The target is a CopY family transcriptional regulator from Mycobacteriales: MRRASGQLEESILDLLGEHTELSVAQAREHLGSDLAHTTVMTALVRLHGKGLVDRERRGRSFVYTLNAPVDEIPALRAAMRMRTELGTRAERADVLASFVAALDPEDEATLRELLAKSDAAEHHR

The starting binder is a nanobody, numbered sequentially along its chain: EVQLVESGGGLVQPGGSLTLSCAASGFTVSRYLNAWYRQAPGKKRELVAGIDSDGDTFYMDSVKGRFTISRDNAKNSVYLQMNSLRAEDTAVYYCATLMSWYDDYTGDYDDYELWGQGTLVTVSS

A model of the two together, with the target as the first chain:
């Protein structure tokens, strides 16, 4: 039985939400023995490249962990795409101004609250 | 005795194109997951693109639509076609092959990463 690439990645994310960490062999064991080791490894490498999982060499193999709680992964993926779009533009300030100008009042209020939290928690100038 | 050797880096203007090549020796490149990574000064090494043993490709969002990974099995080589280059693409680019094999002695898989020496791509006007 073969899963589509996106289905396998989602299954792996679900497993990482249930387990603290997984090696390729452990993930394969949970997913079913008919998957090749390299197929599962490729999916984990894709997830790592997308910034959704971290990895660490432990002895002879890598172990993978979620970068965030599993229910936050869709928002993280969306945020990464937004940062990519912003980073590909020469006129960042203009892009941001247009984005903010188009926000619903509700989304604007949410953004203001999040920026205030981020300022207080991590980076004061 | 296995080796990856990158070539094709250089200086290019924004909007330009480059083709990176990665020649593999001592092993058959098409049996494994092959990937390009890059590392800009002061930043972590990041995945750019990958191609698995089935020939399926994947890309980071920031390069999707601009970069194409491919493989020529007759030349035992992996390529990265980079189009519409931007200043943020400036980095040392590394070819990598991610290998795994079952070790009868340990009863488990060994994961191994083979890396090239890197080739510098500079995008500057």
């Amino acid at each position: 039985m073969r899963r589509a690439s996106g289905q396998l990645e989602e299954s792996i994310l679900d497993l990482l939400g249930e387990h603290t960490e997984l090696s390729v062999a452990q993930a394969r064991e949970h997913l079913g023995s008919d998957l090749a080791h390299t197929t599962v490894m490729t999916a984990l490498v894709r997830l790592h490249g997308k910034g959704l999982v971290d990895r660490e060499r432990r002895g002879r193999s890598f172990v993978y962990t979620l970068n965030a709680p599993v229910d936050e992964i869709p928002a993280l993926r969306a945020a990464m795409r937004m940062r990519t779009e912003l980073g590909t533009r020469a006129e960042r300030a203009d892009v941001l101004a247009s984005f903010v100008a188009a926000l619903d009042p509700e989304d604007e209020a949410t953004l203001r609250e999040l920026l205030a939290k981020s300022d207080a928690a991590e980076h004061h100038r | 005795e296995v080796q990856l050797v990158e070539s094709g880096g250089g200086l290019v203007q924004p909007g330009g194109s480059l083709t990176l090549s990665c020649a593999a020796s001592g092993f058959t490149v098409s049996r494994y997951l092959n990937a390009w990574y890059r590392q800009a000064p002061g930043k972590k090494r990041e995945l750019v693109a990958g191609i698995d043993s089935d020939g399926d490709t994947f890309y980071m969002d920031s390069v999707k639509g601009r970069f194409t990974i491919s493989r020529d099995n007759a030349k035992n080589s992996v390529y990265l076609q980079m189009n519409s280059l931007r200043a943020e693409d400036t980095a040392v680019y590394y070819c990598a092959t991610l290998m795994s094999w079952y070790d009868d002695y340990t009863g488990d898989y060994d994961d191994y990463e083979l890396w090239g020496q890197g080739t510098l791509v500079t995008v500057s006007s």

Every structure here is predicted, and every effect rests on a computed assessment of the interface rather than a measurement.

If the binder's CDR3 loop receives Tyr109Gln, would you expect a stronger or weaker binder? Weaker, by prediction. Tyr109 rests against target His37, and with glutamine the nanobody has no reliable placement on the target. In this sequence context, the aromatic ring probably helps seat the loop. The starting design remains the current lead.

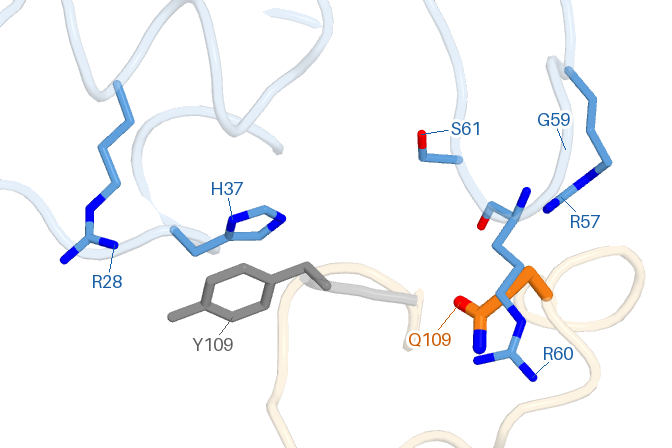
Tyr109Gln is overlaid on the earlier pose, with the old side chain gray, the new one orange and target residues, including Arg28, His37 and Ser61, blue. Throughout, dashed lines are the polar contacts of just the one model drawn; the discussion ignores those that don't recur across predictions.

Is Thr57Tyr, in CDR2, tolerated without loss of affinity? Yes, and predicted affinity even improves. Thr57 only grazes target Arg46, and the tyrosine finds no lasting partner. Binder Leu47 gains a contact with target Val45, but the contacts at position 57 do not explain the improvement. This variant becomes the current lead.

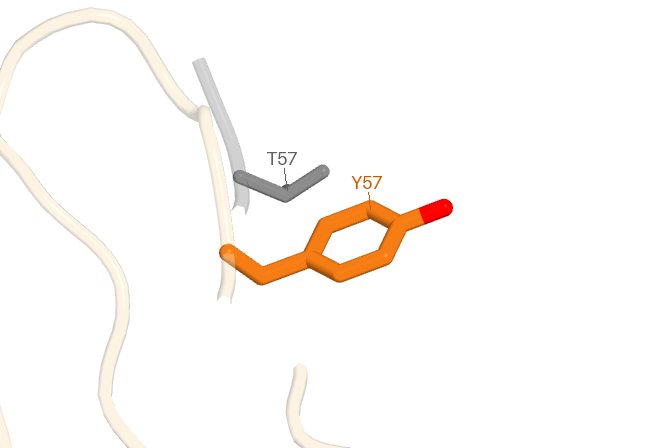
Thr57Tyr is shown with no target residue close enough to draw.

Does Tyr109Gln impair binding now that Tyr57 is in place? Yes, predicted binding is severely impaired. The ring that meets target His37 is gone and the complex again becomes uncertain, so the CDR2 edit does not compensate. Tyr109 stays.

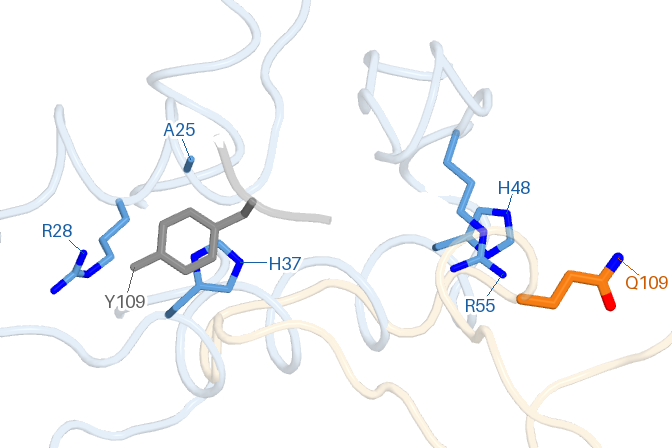
Tyr109Gln is overlaid on the earlier pose near target Ala25, Arg28 and His37.

Do Tyr109Thr and Glu113Gln, both in CDR3, undermine what the current lead does well? Yes, they badly undermine modelled binding. Binder Glu113 forms a salt bridge with target Arg55 and lies against target Phe62. This round removes its charge along with the ring at 109, and no dependable binding arrangement emerges. The loss cannot be divided between the edits, and neither is kept.

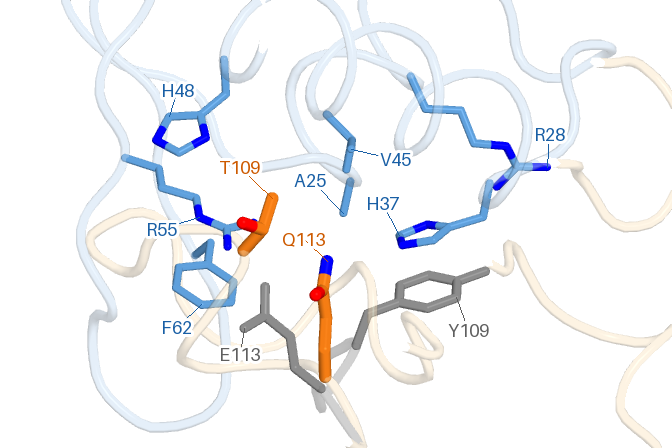
Tyr109Thr and Glu113Gln are overlaid on the earlier pose near target His37, Arg55 and Phe62.

How does Phe58Tyr, in CDR2, change binding? It sharply erodes predicted binding. Phe58 lies against target Thr42 and Arg46, and adding a single hydroxyl leaves the nanobody's placement in doubt. The site may lack room for that group, or a partner to repay it for shedding water. Phe58 stays.

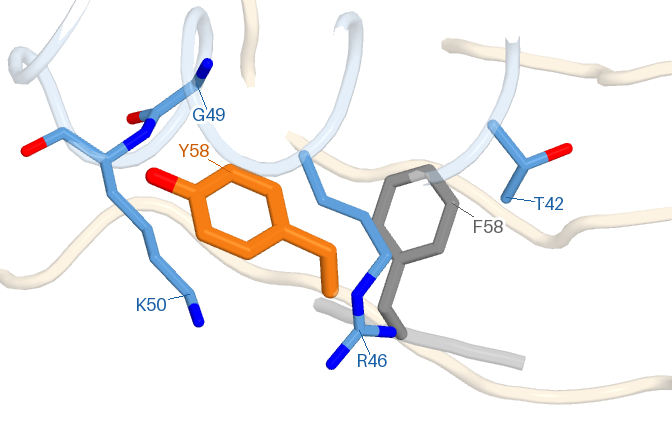
Phe58Tyr is shown with target Thr42, Arg46, Gly49 and Lys50.

Would Ser53Leu, also in CDR2, make a stronger or weaker binder? Weaker, as computed. Serine only brushes target Thr38, whereas leucine packs against it and the nanobody shifts. New contacts appear, including a hydrogen bond from binder Tyr37 to target Arg55. However, binder Asp56 and Asp103 lose their salt bridges to target Arg2 and Arg60, and binder Tyr109 leaves target His37. Closer local packing seems to cost more elsewhere than it earns, and the edit is dropped.

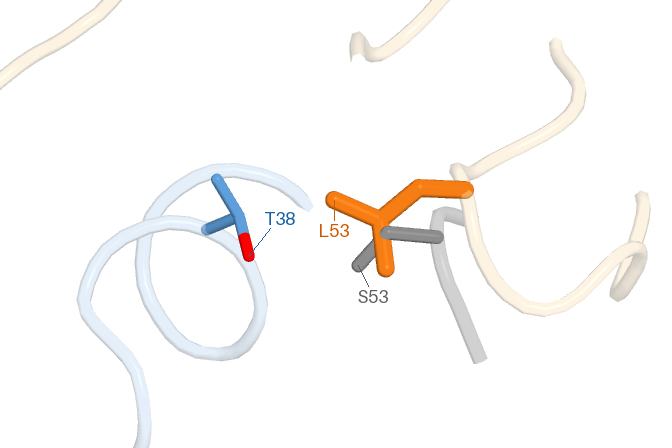
Ser53Leu is shown beside target Thr38.

Is Tyr109Ser tolerated without loss of affinity? No, predicted affinity falls steeply. Serine keeps a hydroxyl but lacks the ring that meets target His37, and the complex has no convincing geometry. A hydroxyl alone is apparently a poor substitute, and the current lead stands.

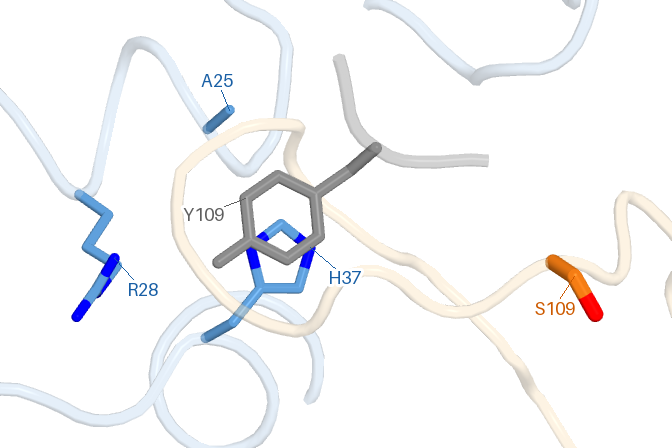
Tyr109Ser is overlaid on the earlier pose near target Ala25, Arg28 and His37.

Does Leu98Glu, in CDR3, impair binding? Yes, modelled binding is impaired. Glutamate keeps leucine's contact with target Val45 and adds a salt bridge to target Arg55, while binder Leu47 loses touch with that valine. Placing a charge against a nonpolar patch probably costs more than the salt bridge returns. Leu98 stays.

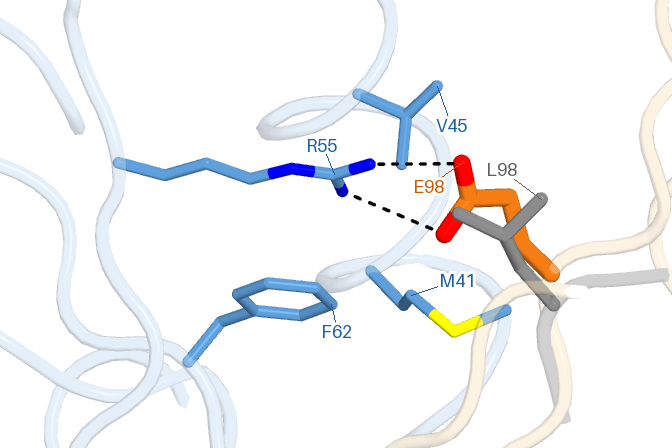
Leu98Glu is shown with target Met41, Val45, Arg55 and Phe62.

Does Leu33Val, in CDR1, undermine the current lead? Yes, the predicted loss is large. Leu33 sits against Thr42 and Val45 on a target helix, and the valine variant cannot be placed with confidence. Valine is also hydrophobic but is shorter and branches nearer the backbone, which suggests that reach and shape matter here. The edit is set aside.

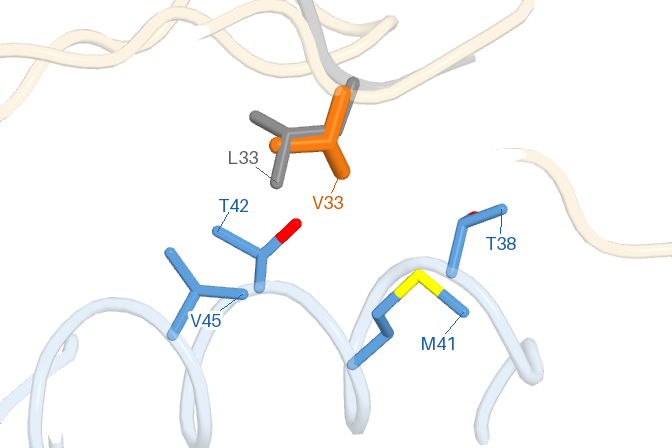
Leu33Val is shown with target Thr38, Met41, Thr42 and Val45.

What does Leu33Gln do to binding? It greatly erodes computed binding, again leaving no well-defined complex. Glutamine has the length that valine lacks, but its polar amide is probably a poor replacement for leucine against target Thr42 and Val45. Leu33 stays.

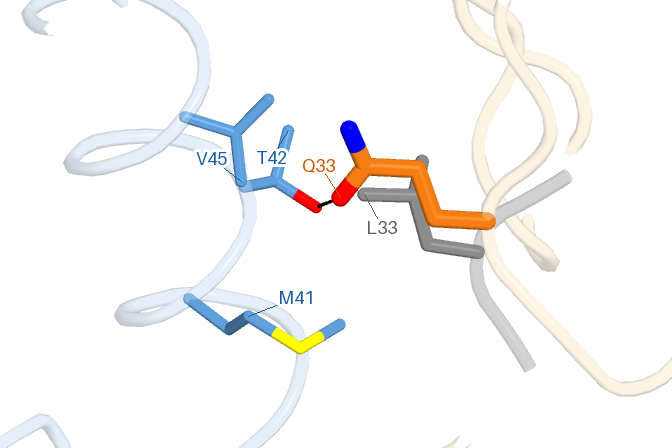
Leu33Gln is shown with target Met41, Thr42 and Val45.

If CDR3 receives Asp110Ile, is the result a stronger or weaker binder? Much stronger, by prediction. Asp110 both packs against target Arg60 and forms a salt bridge with it. Isoleucine keeps only the packing, and the bridge from binder Asp56 to target Arg2 also disappears. Arginine has a hydrocarbon stem that may suit a nonpolar neighbour, and exposed salt bridges often contribute little, though the contacts alone hardly explain so large a gain. Ile110 joins Tyr57 in the current lead.

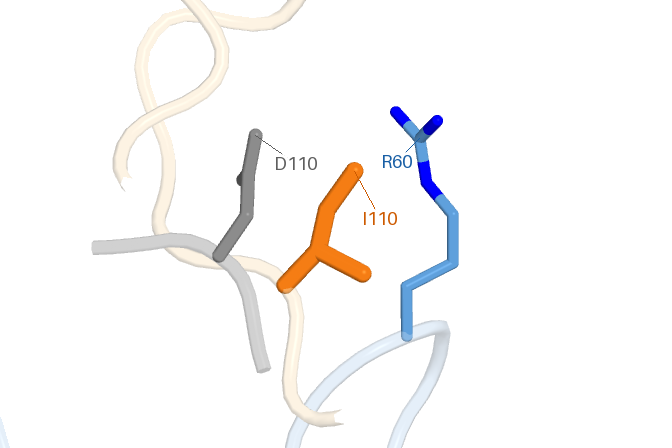
Asp110Ile is shown beside target Arg60.

Is Tyr109Trp tolerated without loss of affinity? Yes, predicted affinity is about unchanged. In the current lead, Tyr109 touches target Ala25 as well as His37, and tryptophan keeps both contacts, although binder Phe58 loses target Thr42. One aromatic ring can apparently stand in for another. With nothing gained, the edit is not carried forward.

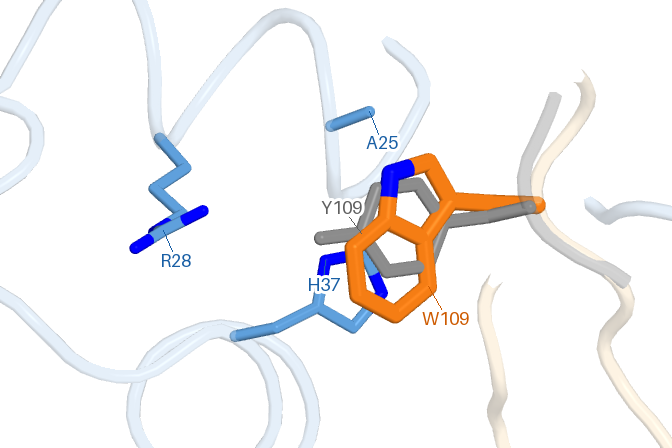
Tyr109Trp is shown with target Ala25, Arg28 and His37.

Do the CDR3 edits Tyr102Glu and Tyr109Gln together impair binding? No, they improve predicted binding. Tyr102 has no consistent target contact, but Glu102 settles against target His37. Gln109 gives up that histidine, lies against target Val24, Ala25 and Ser61, and hydrogen bonds to the Ala25 backbone. Binder Leu98 and Ser100 gain packing on target Met41, while Ser100 loses a hydrogen bond to target His37.

Glu102 may take over the histidine contact and free glutamine for another role. Neither edit is tested alone on this background, however, and binder Ile110 is absent from the earlier Gln109 rounds, so the credit cannot be assigned. Both edits enter the current lead.

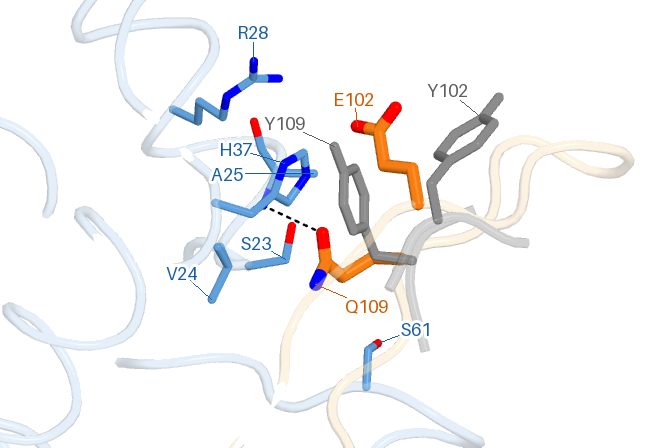
Tyr102Glu and Tyr109Gln are shown with target Val24, Ala25, His37 and Ser61.

Does Leu33Ser undermine what the current lead does well? Yes, it weakens modelled binding. Leu33 now spans target Met41, Thr42 and Val45, whereas serine reaches only Thr42, to which it hydrogen bonds. That bond and a new contact between binder Ser100 and target His37 apparently cannot replace the broader nonpolar packing. Leu33 stays.

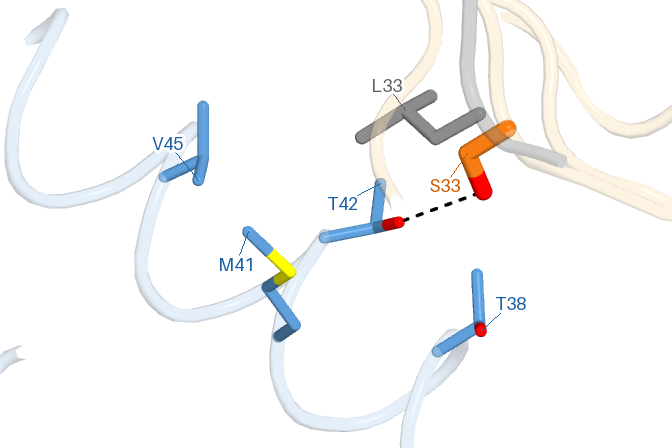
Leu33Ser is shown with target Thr38, Met41, Thr42 and Val45.

How do Ile110Glu and Asp111Tyr together change binding? They heavily erode predicted binding. Glu110 trades packing on target Arg60 for a salt bridge. Tyr111 keeps aspartate's backbone pairing with target Arg60 and its packing on target Ser61 and Phe62, and adds contact with target Met41 and a hydrogen bond to target Arg55. But the hydrogen bonds to target Arg57 and the Phe62 backbone vanish, the nanobody shifts, and binder Glu113 leaves target Phe62. The bulky ring, the lost isoleucine or both may be responsible, and neither edit is kept.

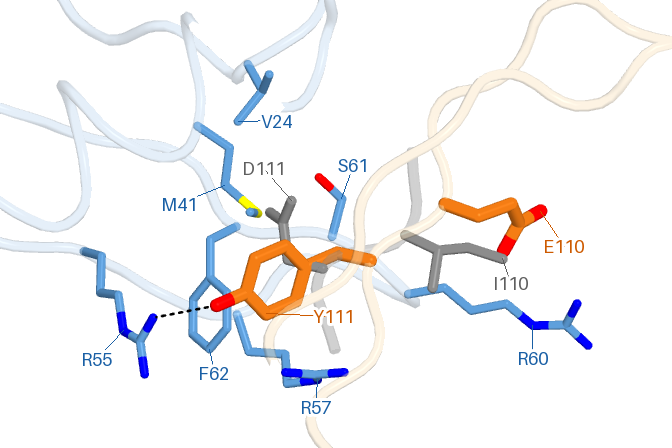
Ile110Glu and Asp111Tyr are shown with target Met41, Arg55, Arg57, Arg60, Ser61 and Phe62.

The best design overall, predicted to bind far better than the start, carries Thr57Tyr, Tyr102Glu, Tyr109Gln and Asp110Ile: EVQLVESGGGLVQPGGSLTLSCAASGFTVSRYLNAWYRQAPGKKRELVAGIDSDGDYFYMDSVKGRFTISRDNAKNSVYLQMNSLRAEDTAVYYCATLMSWEDDYTGDQIDYELWGQGTLVTVSS

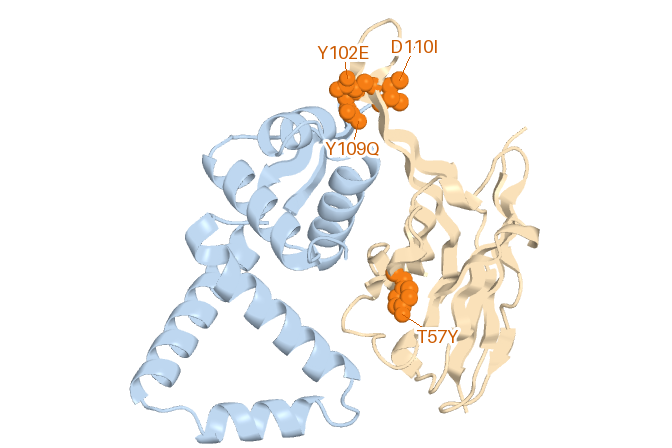
The final complex shows the target in pale blue and the binder in pale orange, with side chains that differ from the start as orange spheres.

Against the target helix bearing Met41, Thr42, Val45 and Arg46, the predictions favor well-fitted nonpolar side chains: binder Leu33, Phe58 and Leu98. Along target Arg55 to Phe62, they favor isoleucine over aspartate at binder position 110, alongside the hydrogen bonds of binder Asp111 and the salt bridge of binder Glu113. Near target Ala25 and His37, an aromatic residue at binder position 109 serves, and the pair Glu102 and Gln109 serves better when Ile110 is present. Binder Tyr57 is also favored, without a clear contact to explain it.

The predictions disfavor shorter or polar side chains at binder position 33, leucine's bulk at 53, an added hydroxyl at 58, a negative charge at 98, and removing the ring at 109 with nothing else packing against target His37. They also suggest that a new salt bridge or hydrogen bond is a poor trade when it disturbs existing packing or moves the nanobody.